The target was the CGCGG family rSAM-modified RiPP protein from Bacillales.

Target sequence: MHQDWSVDLEHNEYEYDKNLIIVDGIKAVEETAPGYYVNLVTASNFGNPDEYLTPLLIERFGKTIETKFIDQCGCGGYVLRVWKLK

Starting antibody Fv, with heavy (HC) and light (LC) chains each numbered sequentially: VH: EVQLLESGGGLVQPGGSLRLSCAASGFTDDDYDDSWVRQAPGKGLEWVSSIIDGDDYTYYADSVKGRFTISRDNSKNTLYLQMNSLRAEDTAVYYCARWIRYDRETDEAEEVWGQGTTVTVSS VL: QAVLTQPASLSASPGASASLTCTLRSGIFIHTQDVYWYQQKPGSPPQYLLRYFSDSDKQQGSGVPSRFSGSKDASANAGILLISGLQSEDEADYYCMIVPRQSEVFGGGTKLTVL

Folding the sequences together gives this model.
């Protein structure tokens, strides 16, 4: 079993609503089991999530997470990996 | 040398129950992501259930929710699958599999599979 | 509607390359998913081959030869397993797998024949 997972925060309403990316990004981190990660794939038009999402995740989760900007995929979305620590 | 070994398969009638076991040996850590995956005769792989080692997180495929229960006994290094209300479509070889992440930074990991145990649900 | 679709069979010659596709249904996007690949030989359990998310985020299983590699075709909404330098031992069933919403989903598998 692989409890590492990915969530699409790039398409549909996410293209137009940065606050929804933040809300659903926080929810995805809450749902992630300790010892595993979630890839938050964010809409390209809001730029690198390290600039707007990462600070909020660190503020809310503190030392229970680690974040790593992985990539901007060829289709334009940004990938922020969030580890939930044990 | 790490090993997973399934047991407890057999012939059972529809509506019956069966408990599968997966004995683990040679593993040095106690944090594992353990799964049951089944394969019907001549068919592909189908995930059944998973349990995360060290946490009380369990997950089930929609086709088995409410009928199957995954559990783990750490004192015996054994994973279980309790199967109730069995149906003909549950007929398959049942594998246990264990995902191990050795290094988060390098993403070094492996997955170990058992040899499988056969469950046949037939009148 | 199957979530992942793989062709039932594929044939290729020794020394050639095989490209095995794993297509997501509409509404789920391949570029958002880690794609896992498995090999299964007759009478044996599956073996993990590799994970591919992107060229900068991928992982080869222990002992898996470098001639096995992953990629994606975003326009086809598909993950791809490339096997180069085909050998007779590569004849097997190949499965892709993704983990949407913490549930494992396998493709139907492709039988690769090496002639």
């Amino acid at each position: 079993m692989h409890q590492d997972w990915s969530v699409d925060l790039e398409h549909n309403e996410y293209e137009y609503d940065k606050n929804l990316i933040i809300v659903d990004g926080i929810k995805a981190v809450e749902e992630t089991a300790p010892g595993y990660y979630v890839n938050l794939v964010t809409a390209s038009n809001f730029g690198n999530p390290d600039e707007y999402l990462t600070p909020l995740l660190i503020e809310r989760f503190g030392k229970t997470i680690e974040t790593k900007f992985i990539d901007q995929c060829g289709c334009g979305g940004y990938v922020l990996r969030v580890w939930k620590l044990k | 040398e790490v090993q997973l070994l399934e047991s407890g398969g057999g012939l059972v009638q529809p509506g019956g129950s069966l408990r599968l076991s997966c004995a683990a040996s040679g593993f040095t850590d106690d944090d594992y992501d353990d799964s049951w995956v089944r394969q019907a005769p001549g068919k592909g792989l189908e995930w059944v259930s998973s349990i995360i080692d060290g946490d009380d997180y369990t997950y089930y495929a929609d086709s088995v929710k409410g009928r199957f229960t995954i559990s783990r006994d750490n004192s015996k290094n054994t994973l279980y699958l309790q199967m109730n209300s069995l149906r003909a479509e549950d007929t398959a070889v049942y594998y246990c599999a264990r995902w191990i992440r050795y290094d988060r930074e390098t993403d070094e990991a492996e997955e170990v599979w058992g040899q499988g145990t056969t469950v046949t649900v037939s009148s | 509607q199957a979530v992942l679709t793989q062709p039932a069979s594929l044939s290729a010659s020794p020394g050639a390359s095989a490209s095995l596709t794993c297509t997501l249904r509409s509404g789920i996007f391949i570029h958002t998913q880690d794609v896992y690949w498995y090999q299964q030989k007759p009478g044996s359990p599956p073996q993990y081959l590799l994970r591919y998310f992107s060229d900068s985020d991928k992982q080869q299983g222990s002992g898996v030869p470098s001639r096995f590699s992953g990629s994606k075709d975003a326009s086809a909404n598909a993950g791809i397993l490339l096997i180069s330098g085909l050998q007779s031992e590569d004849e097997a069933d190949y499965y892709c797998m993704i983990v949407p919403r913490q549930s494992e989903v396998f493709g139907g598998g492709t039988k690769l024949t090496v002639l």

All structures and binding outcomes here were predicted computationally, not measured.

Once LC T32→I was adopted, the binder was predicted to hold the target more tightly. In CDR-L1, isoleucine kept threonine's backbone hydrogen bond to target S6 and its packing against target D8 and V41, while also settling against S6. The larger branched side chain probably filled this patch better. LC F53 gained contact with target I70, although LC S54 and S56 lost their hydrogen bonds to target D71. This variant became the incumbent.

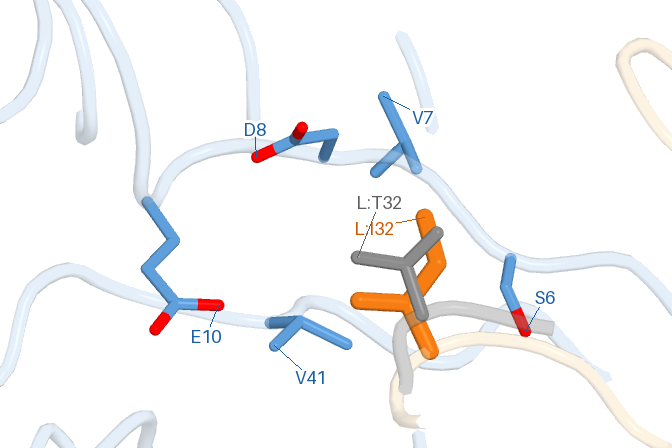
LC T32→I beside target S6, D8 and V41, with the old side chain gray, the new one orange and target residues blue. Each close-up shows one of several predicted models, with close polar atoms joined by dashes; only those that persist from model to model count as bonds in the text.

The variant with HC Y32→F and LC S56→I was modelled to engage the target about as strongly as the incumbent did. Either ring at HC 32 only grazed target Y36. In CDR-L2, isoleucine rested against target D71 more than serine had, but a hydrocarbon offers a carboxylate little. Neither replacement was kept.

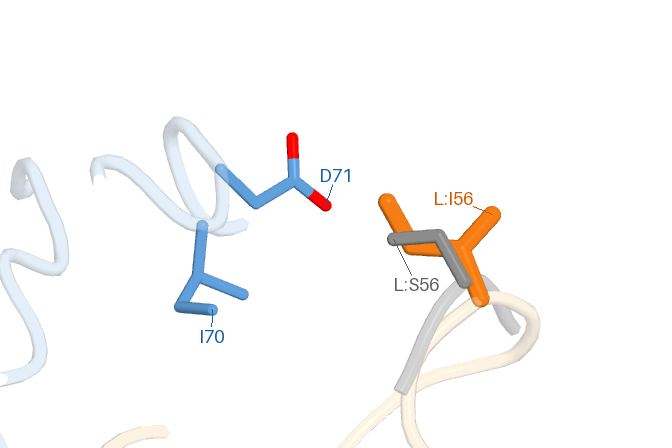
LC S56→I beside target I70 and D71.

With HC I52→T and LC E104→W, the binder was expected to bind about equally well. Threonine in CDR-H2 kept contact with target Y36 but gave up Q3 and A33. Tryptophan in CDR-L3 preserved glutamate's contacts with target M1 and the H2 backbone, and added packing against H2. A loss and a gain may have cancelled, or neither mattered much. The incumbent stayed.

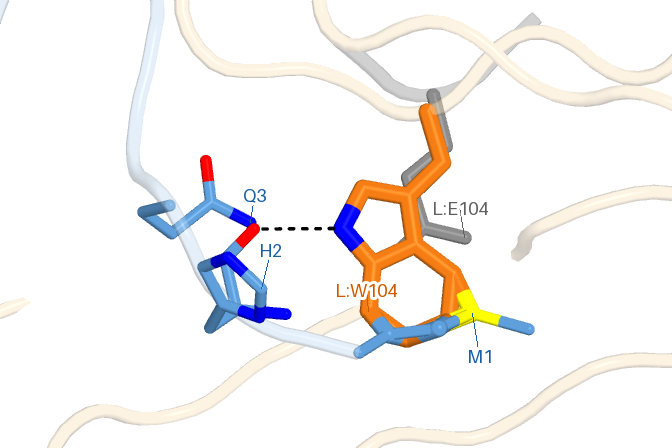
LC E104→W beside target M1, H2 and Q3.

When HC R104→Y was applied, predicted binding went down. This CDR-H3 arginine had formed a salt bridge with target E66 while lying against target W83. Tyrosine still met W83 and also reached target G35, but could not supply the charge, which likely explains the decline. Arginine was retained.

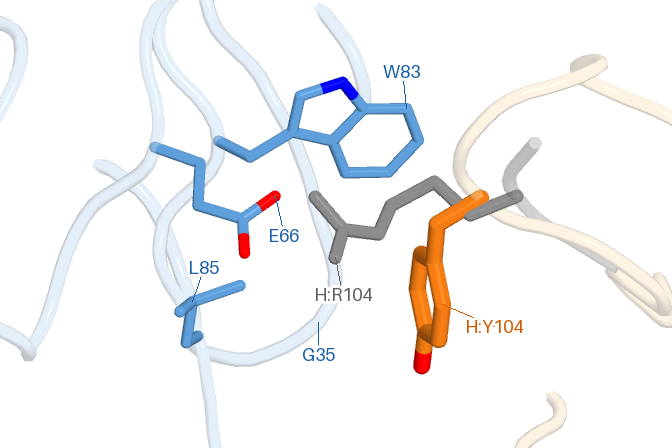
HC R104→Y beside target G35, E66 and W83.

Next to the incumbent, the variant with HC Y57→I and LC Y36→F was predicted to bind worse. The CDR-H2 tyrosine had covered target A33 and P34, whereas isoleucine only brushed A33. In CDR-L1, phenylalanine still lay against target H2. Aromatic rings sit well on proline, so the HC replacement is a plausible culprit, but the missing LC hydroxyl could also have mattered. Both were dropped.

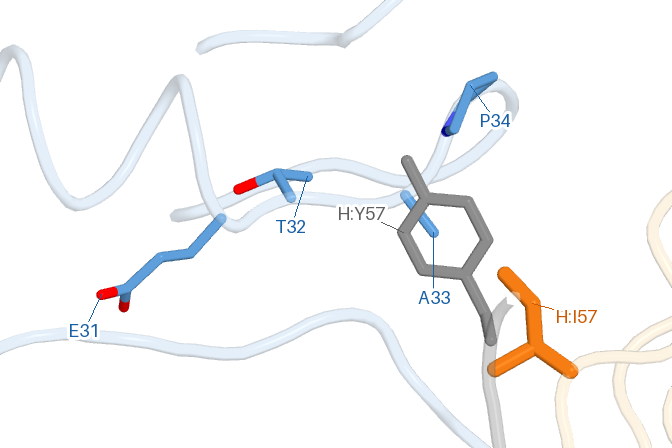
HC Y57→I beside target A33 and P34.

The pairing of LC Y36→G and LC R51→L amounted to a downgrade in computed binding. Glycine removed the ring that had met target H2. Leucine at framework position 51 reached H2 instead and removed a positive charge near target R81. Any benefit was apparently outweighed, perhaps by the cavity and flexibility that glycine can introduce. Several hydrogen bonds also disappeared, including one from LC D34 to target N39, and the variant was set aside.

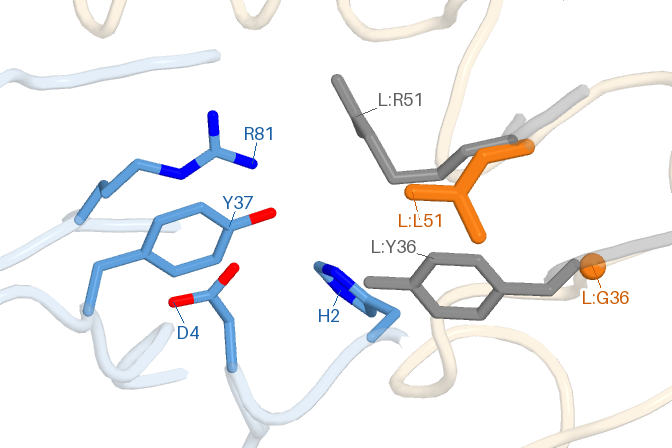
LC R51→L and LC Y36→G beside target H2, Y37 and R81.

Once HC D33→V and LC F53→R were introduced, the modelled binder gripped the target more tightly. In CDR-H1, valine gave up aspartate's hydrogen bond to the target Q3 backbone, kept contact with target Y36 and added M1 and H2. A nonpolar side chain may be easier to bury there than a carboxylate. In CDR-L2, arginine kept phenylalanine's contact with target V79, lost I70 and brought its charge close to target R81. Those contacts make valine's contribution easier to rationalize, but neither replacement was tested alone. Both entered the incumbent.

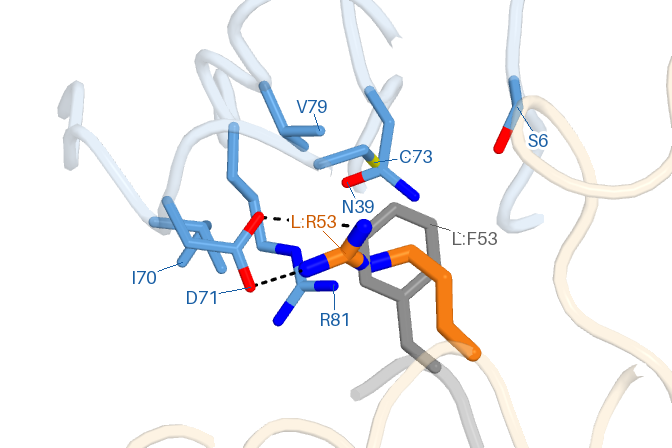
LC F53→R beside target I70, D71, V79 and R81.

The HC R101→L variant was predicted to engage the target less strongly than the incumbent did. Leucine preserved this CDR-H3 position's packing against target W83, but lost both the salt bridge to target D4 and the hydrogen bond to the target G35 backbone. Hydrophobic contact alone seemed insufficient, so arginine stayed.

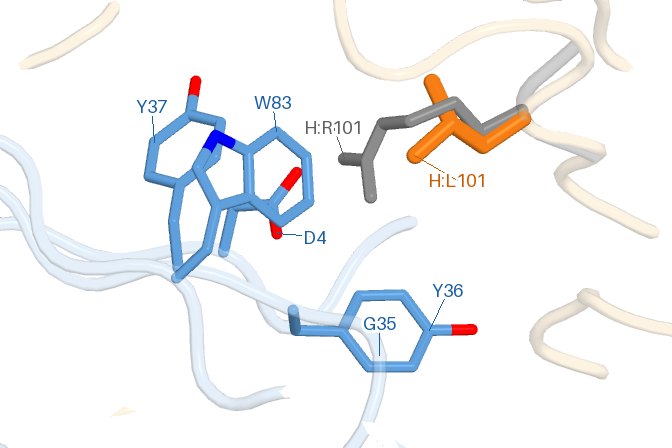
HC R101→L beside target D4, G35 and W83.

With LC R101→S, the binder was expected to bind about as well as before. This CDR-L3 arginine had lain against target W5 and paired with target E31, while serine made only glancing contact with W5. The contacts do not explain why that loss cost so little. The incumbent was unchanged.

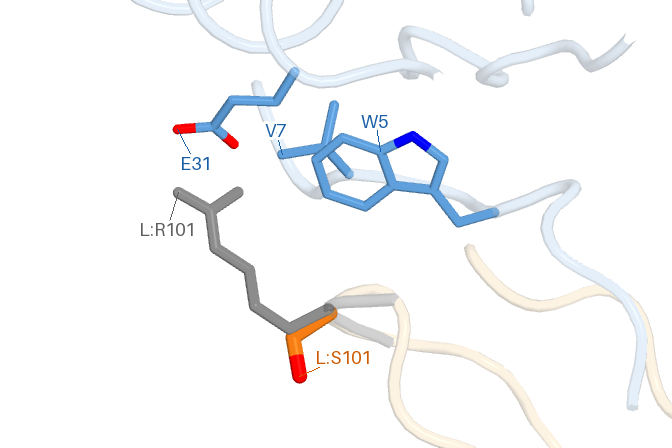
LC R101→S beside target W5, V7 and E31.

When LC P100→A and LC E104→S were applied together in CDR-L3, predicted binding went up. Alanine, like proline, only skimmed target W5. Serine kept contact with target M1 but lost glutamate's hydrogen bond to the target H2 backbone. Meanwhile HC V37, E111 and W113 all gained contact with M1. A smaller residue at 104 may have let the methionine settle between the chains, or removing proline may have relaxed the loop. The pair was carried forward.

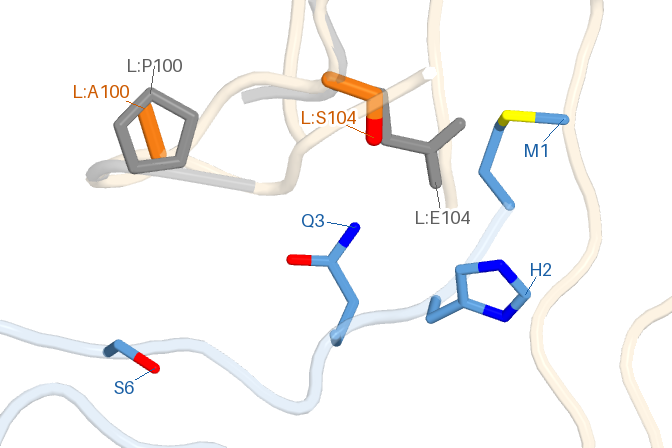
LC E104→S and LC P100→A beside target M1, H2, Q3 and S6.

Compared with that incumbent, the LC F29→L variant bound worse in the prediction. Both side chains touched target H11, but their CDR-L1 neighbours changed: LC H31 lost its hydrogen bond and packing with target E10, and LC I32 lost target H11. New contacts with target V7 and Y37 apparently did not compensate. The ring may have helped position the loop, and phenylalanine was kept.

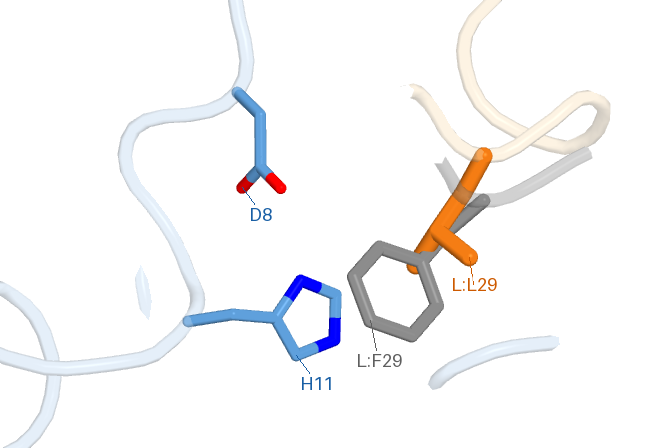
LC F29→L beside target D8 and H11.

LC S56→N came out as a roughly neutral replacement for predicted binding. Serine was hydrogen bonded to target D71 in the incumbent, whereas asparagine made no lasting contact. That bond had come and gone among earlier variants, which, along with the neutral isoleucine-containing pair, suggested that little depended on it. Serine remained.

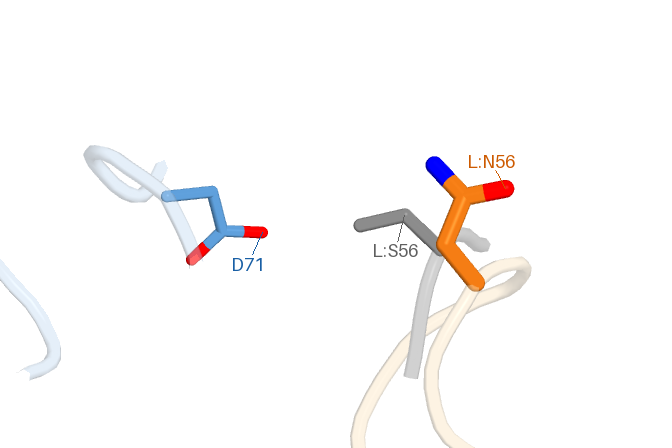
LC S56→N beside target D71.

Once HC R101→Y was made, the binder was predicted to hold the target more loosely. Tyrosine hydrogen bonded to target D4 and lay against target D4, Y36 and W83, yet lacked arginine's salt bridge and its bond to the target G35 backbone. HC V37 and E111 also lost contact with target M1. As with leucine, packing seemed a poor substitute for the charged group, and the replacement was rejected.

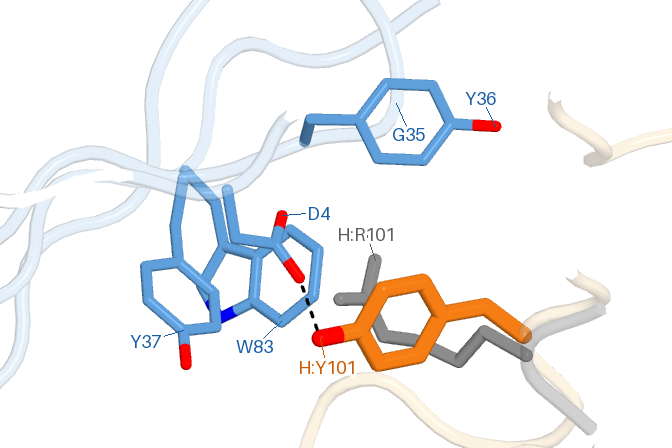
HC R101→Y beside target D4, G35, Y36 and W83.

The variant with HC Y59→G and LC R53→E was modelled to engage the target far less strongly than the incumbent did. Glycine removed the CDR-H2 ring's contact with target Q3. LC R53 had by now formed a salt bridge with target D71 alongside its V79 contact, and glutamate kept neither, perhaps because D71 repelled it. The salt bridge from HC D31 to target K86 vanished too. The damage could not be apportioned between the replacements, and both were discarded.

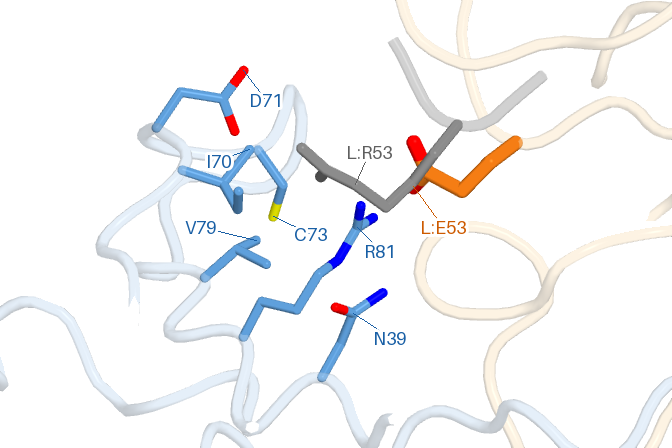
LC R53→E beside target D71, V79 and R81.

With HC D30→S, the binder was expected to bind about equally well. Neither residue at this CDR-H1 position made a persistent target contact, and a new hydrogen bond from HC S35 to the target M1 backbone brought no evident benefit. The incumbent stood.

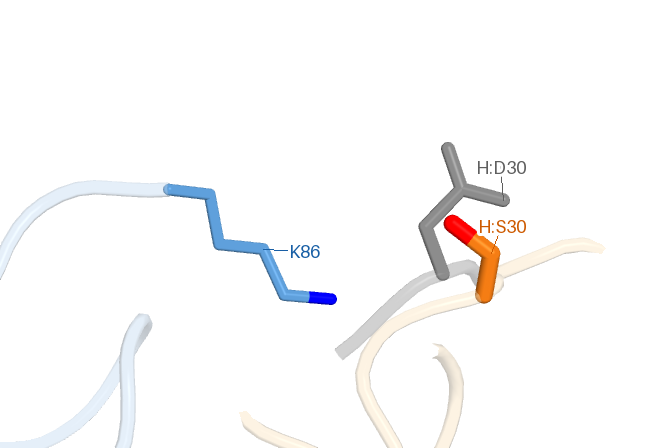
HC D30→S shown with target K86.

The best design overall carried HC D33→V with LC T32→I, F53→R, P100→A and E104→S. It was predicted to bind far better than the start, with a confidently modelled interface.

Final sequence: VH: EVQLLESGGGLVQPGGSLRLSCAASGFTDDDYVDSWVRQAPGKGLEWVSSIIDGDDYTYYADSVKGRFTISRDNSKNTLYLQMNSLRAEDTAVYYCARWIRYDRETDEAEEVWGQGTTVTVSS VL: QAVLTQPASLSASPGASASLTCTLRSGIFIHIQDVYWYQQKPGSPPQYLLRYRSDSDKQQGSGVPSRFSGSKDASANAGILLISGLQSEDEADYYCMIVARQSSVFGGGTKLTVL

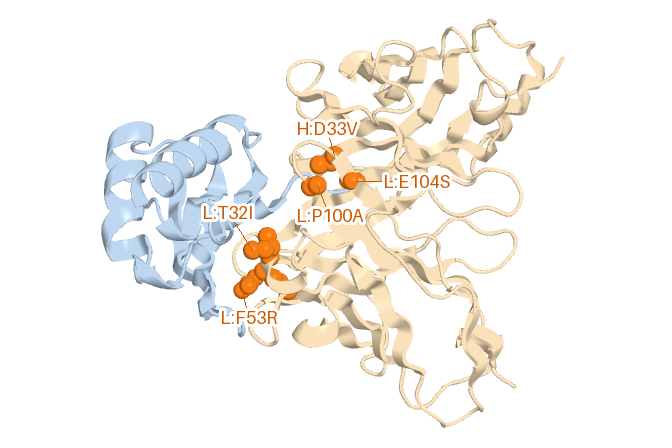
The final complex, with the target pale blue, the binder pale orange and side chains that differ from the start as orange spheres.

For this target, the predictions favored a largely hydrophobic pocket around its N-terminal M1, lined by HC V37, W47, W99 and W113 and LC M97 and F106. Nearby, they favored valine at HC 33 and small residues at LC 100 and 104, though each arrived as part of a pair, and tryptophan at LC 104 was tolerated in another. Single replacements gave firmer evidence: arginines at HC 101 and 104 facing target D4 and E66, isoleucine at LC 32 against target S6, D8 and V41, and an aromatic ring at LC 29 beside target H11.

The predictions argued against trading either HC arginine for uncharged bulk. Less certainly, because the replacements were paired, they favored keeping the tyrosines at HC 57, HC 59 and LC 36, and placing arginine rather than an acid at LC 53 near target D71. HC 30, LC 56 and LC 101 tolerated the replacements tried but offered no predicted gain.